The target is a bacterial acyl carrier protein.

Target sequence: MEEKEIFEKLIAILKNYTKDPSLLEKATMNTHIIEDLKVNSARLVDVVIKCEDEFGITIEDDEADKIRTIGDAVELVKKKLG

Starting antibody Fv (each chain numbered sequentially, heavy residues marked H:, light residues L:, target residues unprefixed): VH: EVQLVQSGAEVKKPGESLKISCKGSGYNGFFDLIAWVRQMPGKGLEWMGMIYLGTSYKRYSPSFQGQVTISADKSITTAYLQWSSLKASDTAMYYCARIVYSRGKYVAYWGQGTLVTVSS VL: DIVMTQTPLSSPVTLGQPASISCRSSQSLLYSNGDTELSWLQQRPGQPPRLLIYKASNRASGVPDRFSGSGAGTDFTLKISRVEAEDVGVYYCMQTFNNVYTFGGGTKVEIK

Folding the sequences together gives this model.
């Protein structure tokens, strides 16, 4: 799966977890998930679950804790897909 | 199941420091979020701030920014609330909470509370 | 900060009679996905709070069906269809719409 496709799927997931989906229109690999996209911090667990389901992958606790930007998430998904 | 166990009641004098704890058990959370909530005697609930046990992120309510320090030790699944110099107005019950949304549901876990009494 | 205003301050109720508690937010709590980020908490005397209702109308696990939540936008209601002795306590609305949560001022339910 190409990096661009992974990014677009992650954007589609994140739209459901922010109070302002319009923030995603300018999102990049360097965009911070909580700070820039205003993602609800209580919902981050569900974001990870949704990503696991979307990509058919397993995300370990220590891997999830290192994700700050969309790019971090894209790189993790790339690694898990092989 | 998830449990939050807080440190015991404290009796302190103004000007003293204090660090209270909230230890979680029964979870292997990623993005483990612990919030601190104050309840002054006879008053309602006030959200103070939160920390994500993974180390990098904490947020304070504007009313509490600079008044307390929230910290964590992920290796023992423990969050802390700390004062460098207590005031009598810090007398209150302090709760920790984990409020998480997953699979269409909110679930809330609350510690038993830590009573802090600050008097001369 | 989102201001949450609760009424009444105190609700004395005869056992077996209904109670109704109102909460108003200073702005809409609706996410674009249709979720309303409003919760109700119960705090019995001497106990920590517990979650009763989330997303305006969903009962949390183990909450009796005599508790119901309703409302949309900025106006919300918690109802207890038949108040029991164990329902004595203070009820709070809470918003989780942004990452700085806020509570209503609380409503004390007591048996008269």
């Amino acid at each position: 799966m190409e990096e661009k496709e992974i990014f677009e799927k992650l954007i589609a997931i994140l739209k459901n977890y922010t109070k302002d989906p319009s923030l995603l229109e300018k999102a990049t690999m360097n965009t911070h998930i909580i700070e820039d996209l205003k993602v609800n911090s209580a919902r981050l667990v569900d974001v990870v679950i949704k990503c696991e389901d979307e990509f058919g992958i397993t995300i370990e606790d220590d891997e999830a804790d290192k994700i700050r930007t969309i790019g971090d998430a894209v790189e993790l998904v790339k690694k898990k897909l092989g | 199941e998830v449990q939050l166990v807080q440190s015991g009641a404290e009796v302190k004098k103004p000007g003293e420091s204090l660090k209270i704890s909230c230890k979680g058990s029964g979870y292997n959370g990623f993005f483990d979020l612990i919030a601190w909530v104050r309840q002054m005697p006879g008053k309602g609930l006030e959200w103070m701030g939160m920390i994500y046990l993974g180390t990098s992120y904490k947020r304070y309510s504007p009313s509490f920014q600079g008044q307390v320090t929230i910290s964590a030790d992920k290796s023992i699944t423990t969050a802390y609330l700390q004062w460098s110099s207590l005031k009598a107005s810090d007398t209150a019950m302090y709760y920790c909470a984990r409020i998480v949304y997953s699979r269409g549901k909110y679930v809330a876990y609350w510690g038993q509370g830590t009573l802090v009494t600050v008097s001369s | 900060d989102i201001v949450m205003t609760q009424t009444p301050l105190s609700s004395p109720v005869t056992l077996g009679q209904p109670a109704s508690i109102s909460c108003r937010s200073s702005q809409s709590l609706l996410y674009s996905n249709g979720d309303t980020e409003l919760s109700w908490l119960q705090q019995r005397p001497g106990q920590p709070p517990r979650l009763l209702i989330y997303k305006a109308s969903n009962r949390a696990s183990g909450v009796p069906d005599r508790f119901s939540g309703s409302g949309a936008g900025t106006d919300f209601t918690l109802k207890i269809s038949r108040v029991e002795a164990e329902d004595v306590g203070v009820y709070y609305c809470m918003q989780t719409f942004n990452n700085v949560y806020t509570f209503g001022g609380g409503t004390k339910v007591e048996i008269k």

Nothing here is measured in an assay: all structures and effects on binding are a model's predictions.

Problem: The first mutant has glutamine in place of H:Leu33 and threonine in place of L:Tyr31. The leucine rests on the target's Ser41, while the tyrosine lies against Thr18, Lys19 and Asn40 and hydrogen-bonds to Asn40. How does it compare with the start?

Solution: Computed binding goes down sharply, and the start remains the running best. The model cannot place the mutant reliably. Threonine is probably too short to cover the loop as the ring does, but either change could be responsible.

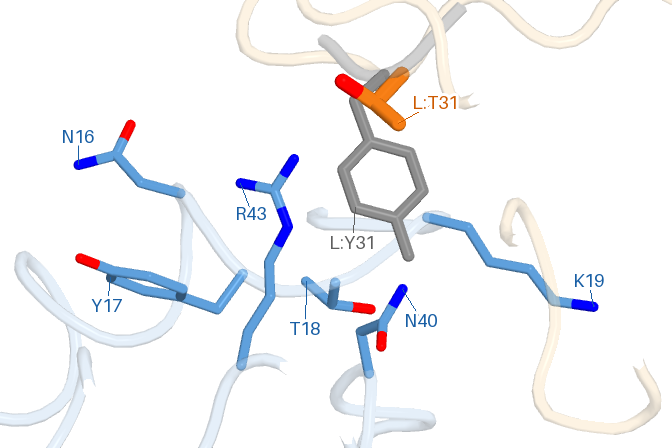
Threonine (orange) in place of L:Tyr31 (gray), laid onto the earlier pose, with target residues including Thr18, Lys19 and Asn40 in blue. Throughout, dashed lines are the polar contacts of just the one model drawn; a bond that most other predictions lack is treated as absent in the text.

Problem: H:Tyr52 has no stable contact with the target, and H:Tyr106 hydrogen-bonds to Arg43. What happens with serine in place of H:Tyr52 and isoleucine in place of H:Tyr106?

Solution: The pair is predicted to be very damaging and is dropped. No dependable complex emerges. Isoleucine has no hydroxyl to offer Arg43, which may contribute.

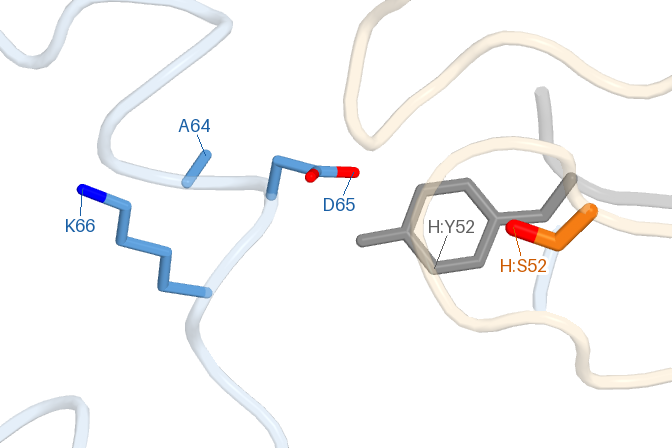
Serine in place of H:Tyr52, with target residues Ala64, Asp65 and Lys66.

Problem: Consider threonine in place of H:Ser102, which only grazes Val45, Asp46 and Ile49, together with aspartate in place of L:Tyr31, the ring against Thr18, Lys19 and Asn40. Where does this mutant rank?

Solution: Far lower than the running best, so it is set aside. Its position on the target is uncertain. Losing the ring's broad contact is a plausible cause, though this mutant cannot separate the two changes.

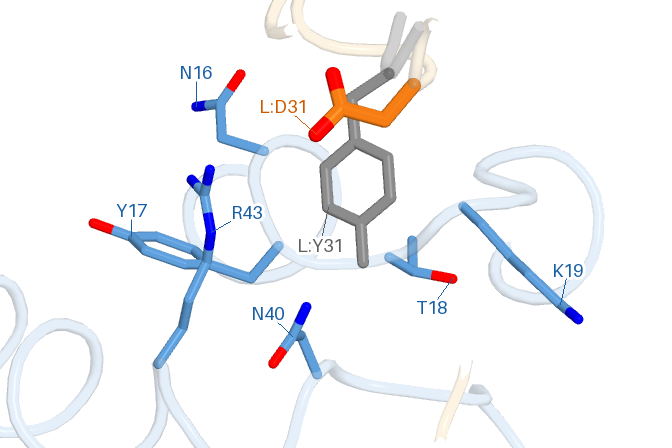
Aspartate in place of L:Tyr31, laid onto the earlier pose, with target residues Thr18, Lys19, Asn40 and Arg43.

Problem: H:Asn28 brushes Asp61, while H:Tyr52 has no lasting partner on the target. What is the effect of lysine in place of H:Asn28 and isoleucine in place of H:Tyr52?

Solution: Computed binding goes up, and both changes enter the running best. The lysine settles against Asp61, and the isoleucine lightly touches Ile34, Ser41 and Leu44. Elsewhere, H:Thr55 meets Arg68, and L:Asn99 loses its packing against Ser41. A positive charge near an acid and a branched hydrocarbon near nonpolar residues could each help, so neither gets sole credit.

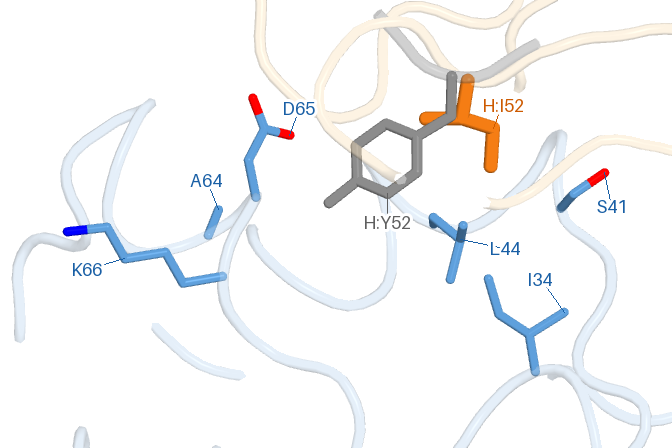
Isoleucine in place of H:Tyr52, with target residues including Ile34, Ser41 and Leu44.

Problem: This mutant has alanine in place of H:Gly29, which skims Asp61 and Asp65, and arginine in place of H:Phe31, which sits against Leu44, Val48 and Ala64 and bonds through its backbone to Asp65. How does it fare?

Solution: It is computed to be unfavorable and is not kept. The alanine makes no stable contact. The arginine touches Val45, hydrogen-bonds to the Ile59 backbone and forms a salt bridge with Asp61. Some contacts appear elsewhere, but H:Phe30 leaves Val45. The new polar bonds may not repay the loss of aromatic cover on a hydrophobic patch.

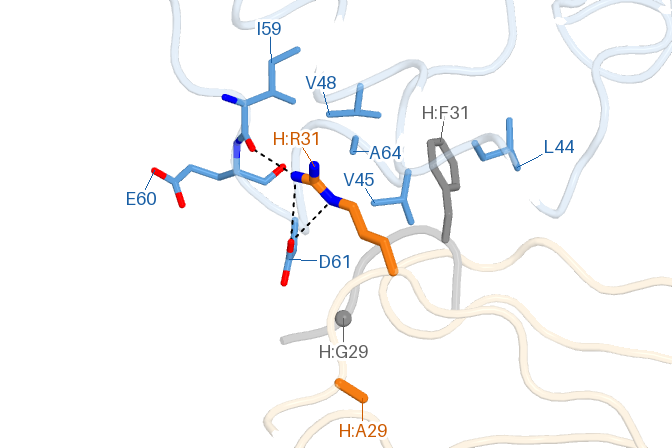
Arginine in place of H:Phe31 and alanine in place of H:Gly29, with target residues including Leu44, Val45, Val48, Ile59 and Asp61.

Problem: H:Ile52 is in faint contact with Ile34, Ser41 and Leu44. H:Arg103 leans on Ile49, and its backbone hydrogen-bonds to Asp46. What does methionine in place of each do?

Solution: It brings a large predicted loss, and the running best stands. H:Met52 fits against Leu44, H:Met103 keeps the arginine's contacts, and H:Leu33 gains Ala42, so the contacts do not explain the result. Removing a positive charge near an acidic surface is one possibility.

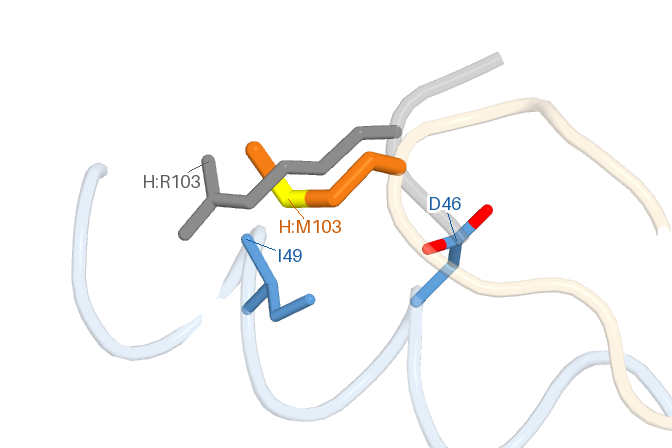
Methionine in place of H:Arg103, with target residues Asp46 and Ile49.

Problem: H:Ser102 just reaches Val45, Asp46 and Ile49. What comes of threonine in place of H:Ser102, with no other change?

Solution: The change is predicted to be advantageous and joins the running best. Threonine makes firm contact with Val45 and Ile49. Its extra methyl group likely fills a small gap between these nonpolar residues, a helical turn apart. This also suggests that the aspartate at L:31 caused the loss when the two came together.

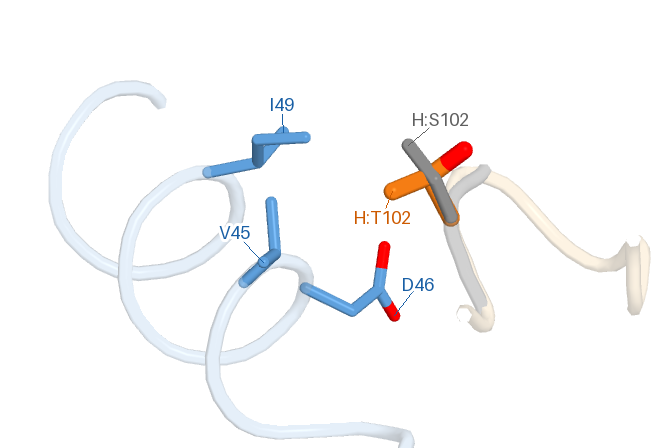
Threonine in place of H:Ser102, with target residues Val45, Asp46 and Ile49.

Problem: L:Asn33 hydrogen-bonds to the backbone of Asn16. How does the design respond to aspartate in place of L:Asn33?

Solution: Computed binding goes down steeply, so asparagine stays. The aspartate forms a salt bridge with Arg43, but the antibody shifts on the target. H:Tyr101 loses its backbone bond to Ala42, H:Phe31 leaves Val48, H:Val100 leaves Val45, and L:Asp35 ends up near the similarly charged Asp46. The added acid seems to gain its partner at the expense of the wider fit.

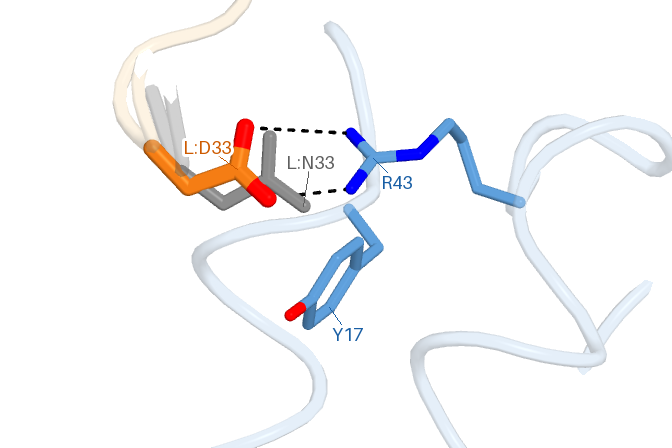
Aspartate in place of L:Asn33, with the previous binder laid onto the new pose beside target residues Tyr17 and Arg43.

Problem: H:Phe30 spans Val45, Val48, Asp61 and Ala64, and L:Glu37 has a salt bridge with Arg43. What about isoleucine in place of H:Phe30 and arginine in place of L:Glu37?

Solution: The mutant ranks much lower and is discarded. The model finds no convincing arrangement for it. Repulsion between the new arginine and Arg43 is a likely factor, and the loss of the ring may add to it.

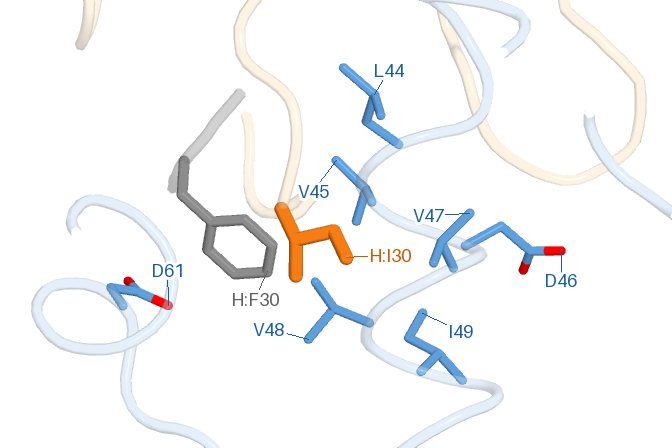
Isoleucine in place of H:Phe30, laid onto the earlier pose, with target residues including Val45, Val48 and Asp61.

Problem: L:Ser32 makes only glancing contact with Lys15 and Pro21. What follows from glycine in place of L:Ser32?

Solution: A large predicted loss follows, and serine is retained. Glycine has no steady partner. Farther off, H:Tyr106 loses its hydrogen bond to Arg43, L:Lys55 comes close to that same positive residue, and H:Tyr101 trades packing against Asp46 for Ala42. Glycine may loosen the loop and so disturb the arrangement around Arg43.

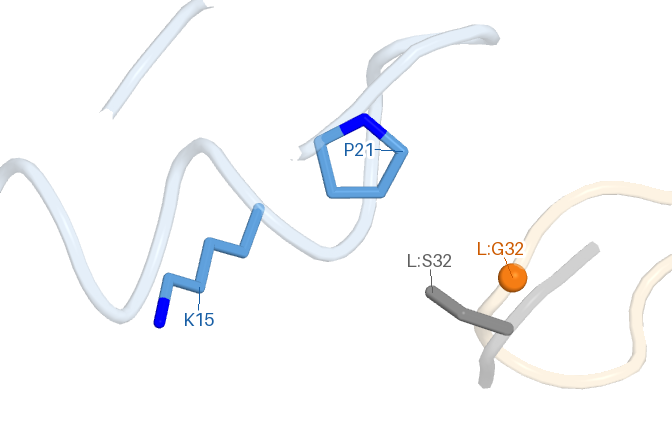
Glycine in place of L:Ser32, with target residues Lys15 and Pro21.

Problem: Take serine in place of H:Gly54, whose backbone hydrogen-bonds to Arg68, along with glycine in place of L:Ser32, at the fringe of Lys15 and Pro21. What is the result?

Solution: The combination is computed to be strongly unfavorable and is not adopted. The new serine keeps the Arg68 bond while touching and hydrogen-bonding to Asp65. However, H:Phe31 leaves Val48, and the bond from H:Tyr106 to Arg43 disappears again. The glycine at L:32, damaging by itself, is the likelier cause.

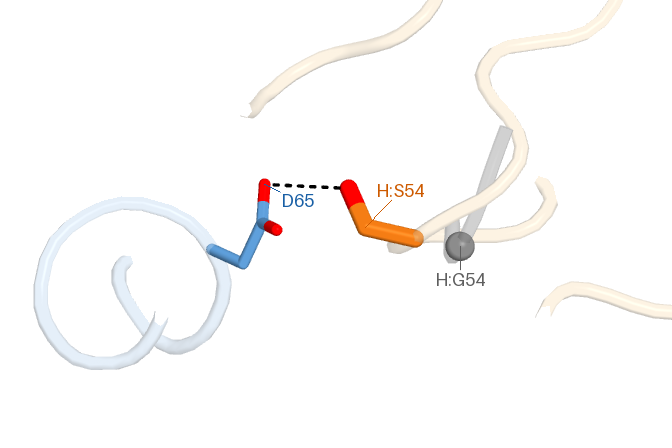
Serine in place of H:Gly54, with target residue Asp65.

Problem: H:Leu33 now rests on Ser41 and Ala42, and L:Tyr31 still covers Thr18, Lys19 and Asn40. How do glutamine in place of H:Leu33 and aspartate in place of L:Tyr31 perform?

Solution: They rank far below the running best, which is unchanged. With no trustworthy complex to inspect, the reason is tentative: both changes put polar groups where largely nonpolar side chains meet the target.

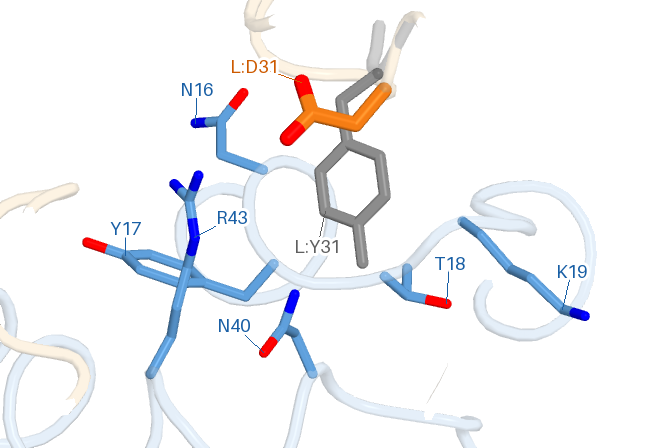
Aspartate in place of L:Tyr31, overlaid on the earlier pose near target residues Thr18, Lys19 and Asn40.

Problem: What does aspartate in place of L:Tyr31 do alone, replacing the ring that lies along Thr18 and Lys19 and hydrogen-bonds to Asn40?

Solution: It is predicted to be highly damaging, and tyrosine stays. The aspartate pairs with Arg43 but makes none of the ring's contacts. Arg43 already has L:Asp35 and L:Glu37 as partners, so another salt bridge probably adds little beside what is given up.

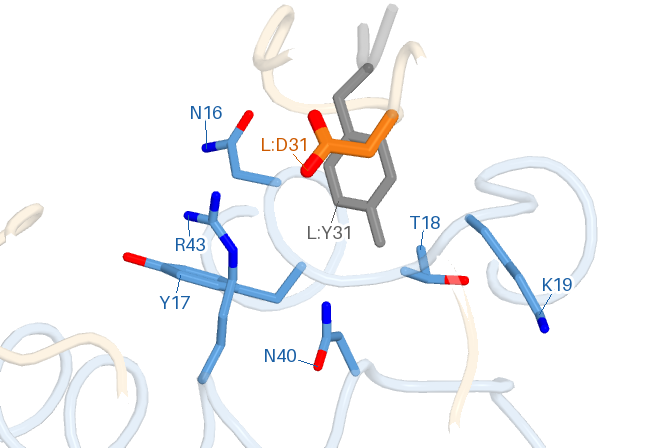
Aspartate in place of L:Tyr31, with target residues including Thr18, Lys19, Asn40 and Arg43.

Problem: H:Phe31 presses against Leu44 and Val48, and H:Tyr57 against Ile34 and Glu35. Where do aspartate in place of H:Phe31 and valine in place of H:Tyr57 lead?

Solution: Computed binding goes far down, and neither is carried forward. The binding geometry is unresolved. Burying a carboxylate against leucine and valine should be costly, and the short side chain at H:57 may fail to reach Ile34.

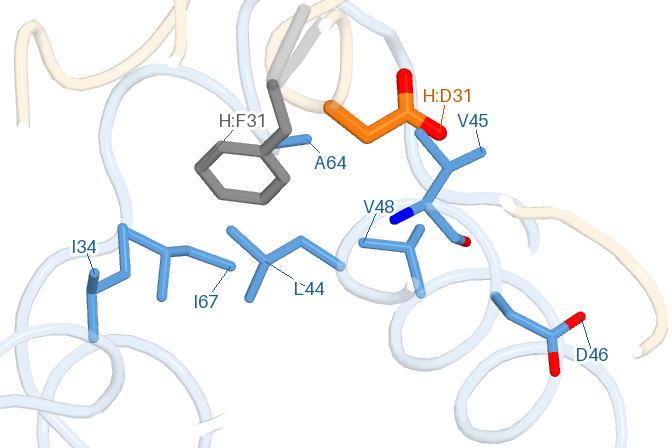
Aspartate in place of H:Phe31, laid onto the earlier pose, with target residues including Leu44, Val48 and Ala64.

Problem: A mutant carries phenylalanine in place of H:Tyr57, the neighbor of Ile34 and Glu35, and methionine in place of L:Glu37, a salt-bridge partner of Arg43. How does it compare?

Solution: The predicted loss is large, and the mutant is dropped. The model settles on no clear placement. Phenylalanine preserves the ring, whereas methionine removes a charge, so the missing salt bridge is the stronger suspect, though unproven.

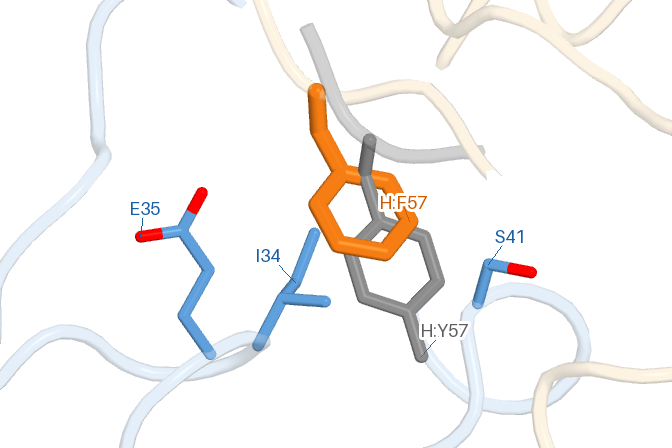
Phenylalanine in place of H:Tyr57, with target residues Ile34, Glu35 and Ser41.

Problem: H:Phe30 contacts Val45, Val48, Asp61 and Ala64, while L:Tyr101 hardly reaches Asn40 and Ala42. What happens with isoleucine in place of H:Phe30 and arginine in place of L:Tyr101?

Solution: The pair is computed to be very unfavorable and is left behind. Isoleucine keeps only Val48 and Asp61, and arginine hydrogen-bonds to Asn40 and Ser41. Other contacts form, but H:Leu33 leaves Ser41, H:Val100 leaves Val45, and H:Tyr101 loses its backbone bond to Ala42. Thinner hydrophobic cover or crowding by the arginine could be responsible.

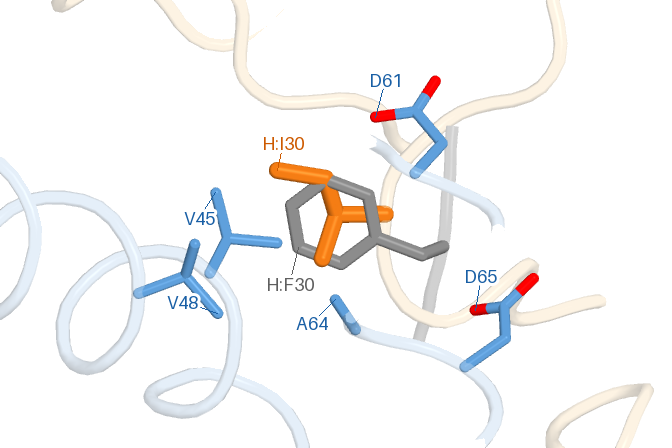
Isoleucine in place of H:Phe30, with target residues including Val45, Val48, Asp61 and Ala64.

Problem: L:Tyr31 meets Thr18, Lys19 and Asn40, and L:Glu37 pairs with Arg43. What is the effect of aspartate in place of L:Tyr31 with methionine in place of L:Glu37?

Solution: This mutant ranks much lower, leaving the running best as it is. Its contacts cannot be modelled with confidence. The aspartate alone brings a large predicted loss, and removing the acid at L:37 evidently does not rescue it.

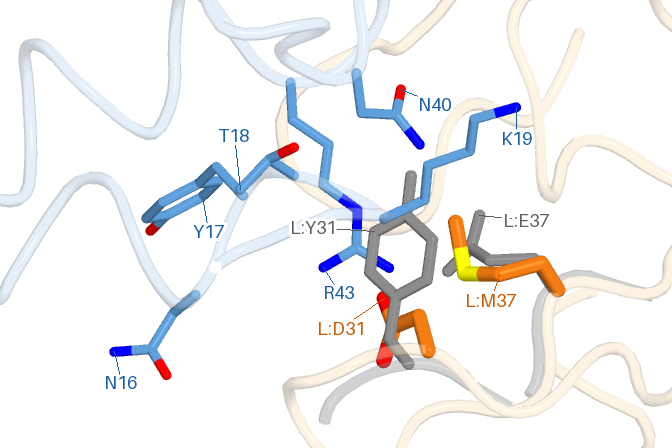
Aspartate in place of L:Tyr31 and methionine in place of L:Glu37, laid onto the earlier pose, with target residues including Lys19, Asn40 and Arg43.

Problem: The backbone of H:Gly54 hydrogen-bonds to Arg68. How does serine in place of H:Gly54 fare by itself?

Solution: It is predicted to be tolerated, ranking about level, and the running best keeps glycine. Serine touches and hydrogen-bonds to Asp65, and H:Arg59 gains a salt bridge with Glu35, but the Arg68 bond is gone. These effects may roughly cancel. The result supports blaming glycine at L:32 for the earlier paired loss.

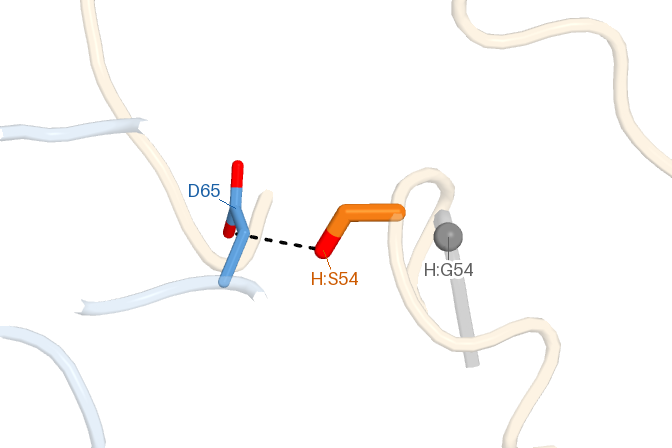
Serine in place of H:Gly54, beside target residue Asp65.

The best design overall has lysine in place of H:Asn28, isoleucine in place of H:Tyr52 and threonine in place of H:Ser102. Its computed binding is far above that of the start, and its interface is modelled with confidence.

Final design: VH: EVQLVQSGAEVKKPGESLKISCKGSGYKGFFDLIAWVRQMPGKGLEWMGMIILGTSYKRYSPSFQGQVTISADKSITTAYLQWSSLKASDTAMYYCARIVYTRGKYVAYWGQGTLVTVSS VL: DIVMTQTPLSSPVTLGQPASISCRSSQSLLYSNGDTELSWLQQRPGQPPRLLIYKASNRASGVPDRFSGSGAGTDFTLKISRVEAEDVGVYYCMQTFNNVYTFGGGTKVEIK

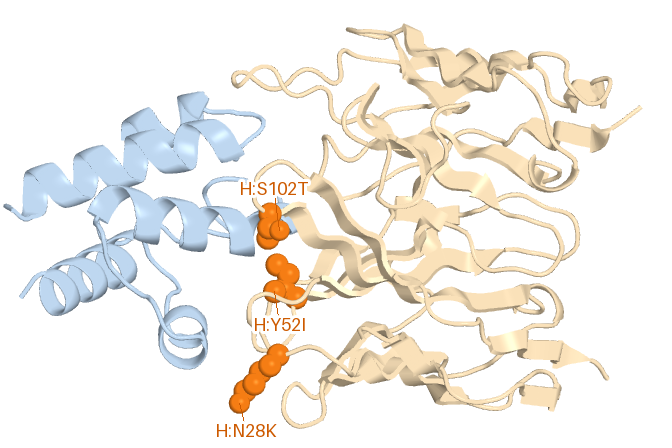
The whole final complex, with the target pale blue, the binder pale orange and the side chains that differ from the start as orange spheres.

The predictions favor a binder that covers the target's hydrophobic helix face at Leu44, Val45, Val48 and Ile49. Aromatic rings at H:30 and H:31, valine at H:100 and threonine at H:102 supply that cover, and the threonine is the only gain traced to a single change. Lysine at H:28 and isoleucine at H:52 are favored as a pair. Alongside, H:Leu33 rests on Ser41 and Ala42, and H:Tyr57 on Ile34 and Glu35.

On the polar side, the favored design surrounds Arg43 with acids at L:35 and L:37 and a hydrogen bond from H:Tyr106, while H:Tyr101 bonds backbone to backbone with Ala42. It keeps tyrosine at L:31 against Thr18, Lys19 and Asn40, neutral asparagine at L:33 for the Asn16 backbone, and serine between them.

The predictions argue directly against aspartate at L:31 or L:33 and glycine at L:32. Less certainly, because the changes come in pairs, they argue against a charge at H:31, losing the ring at H:30 or H:106, and giving up the charge of L:Glu37 or H:Arg103. In these models, a new salt bridge or hydrogen bond does not make up for disturbing the established packing.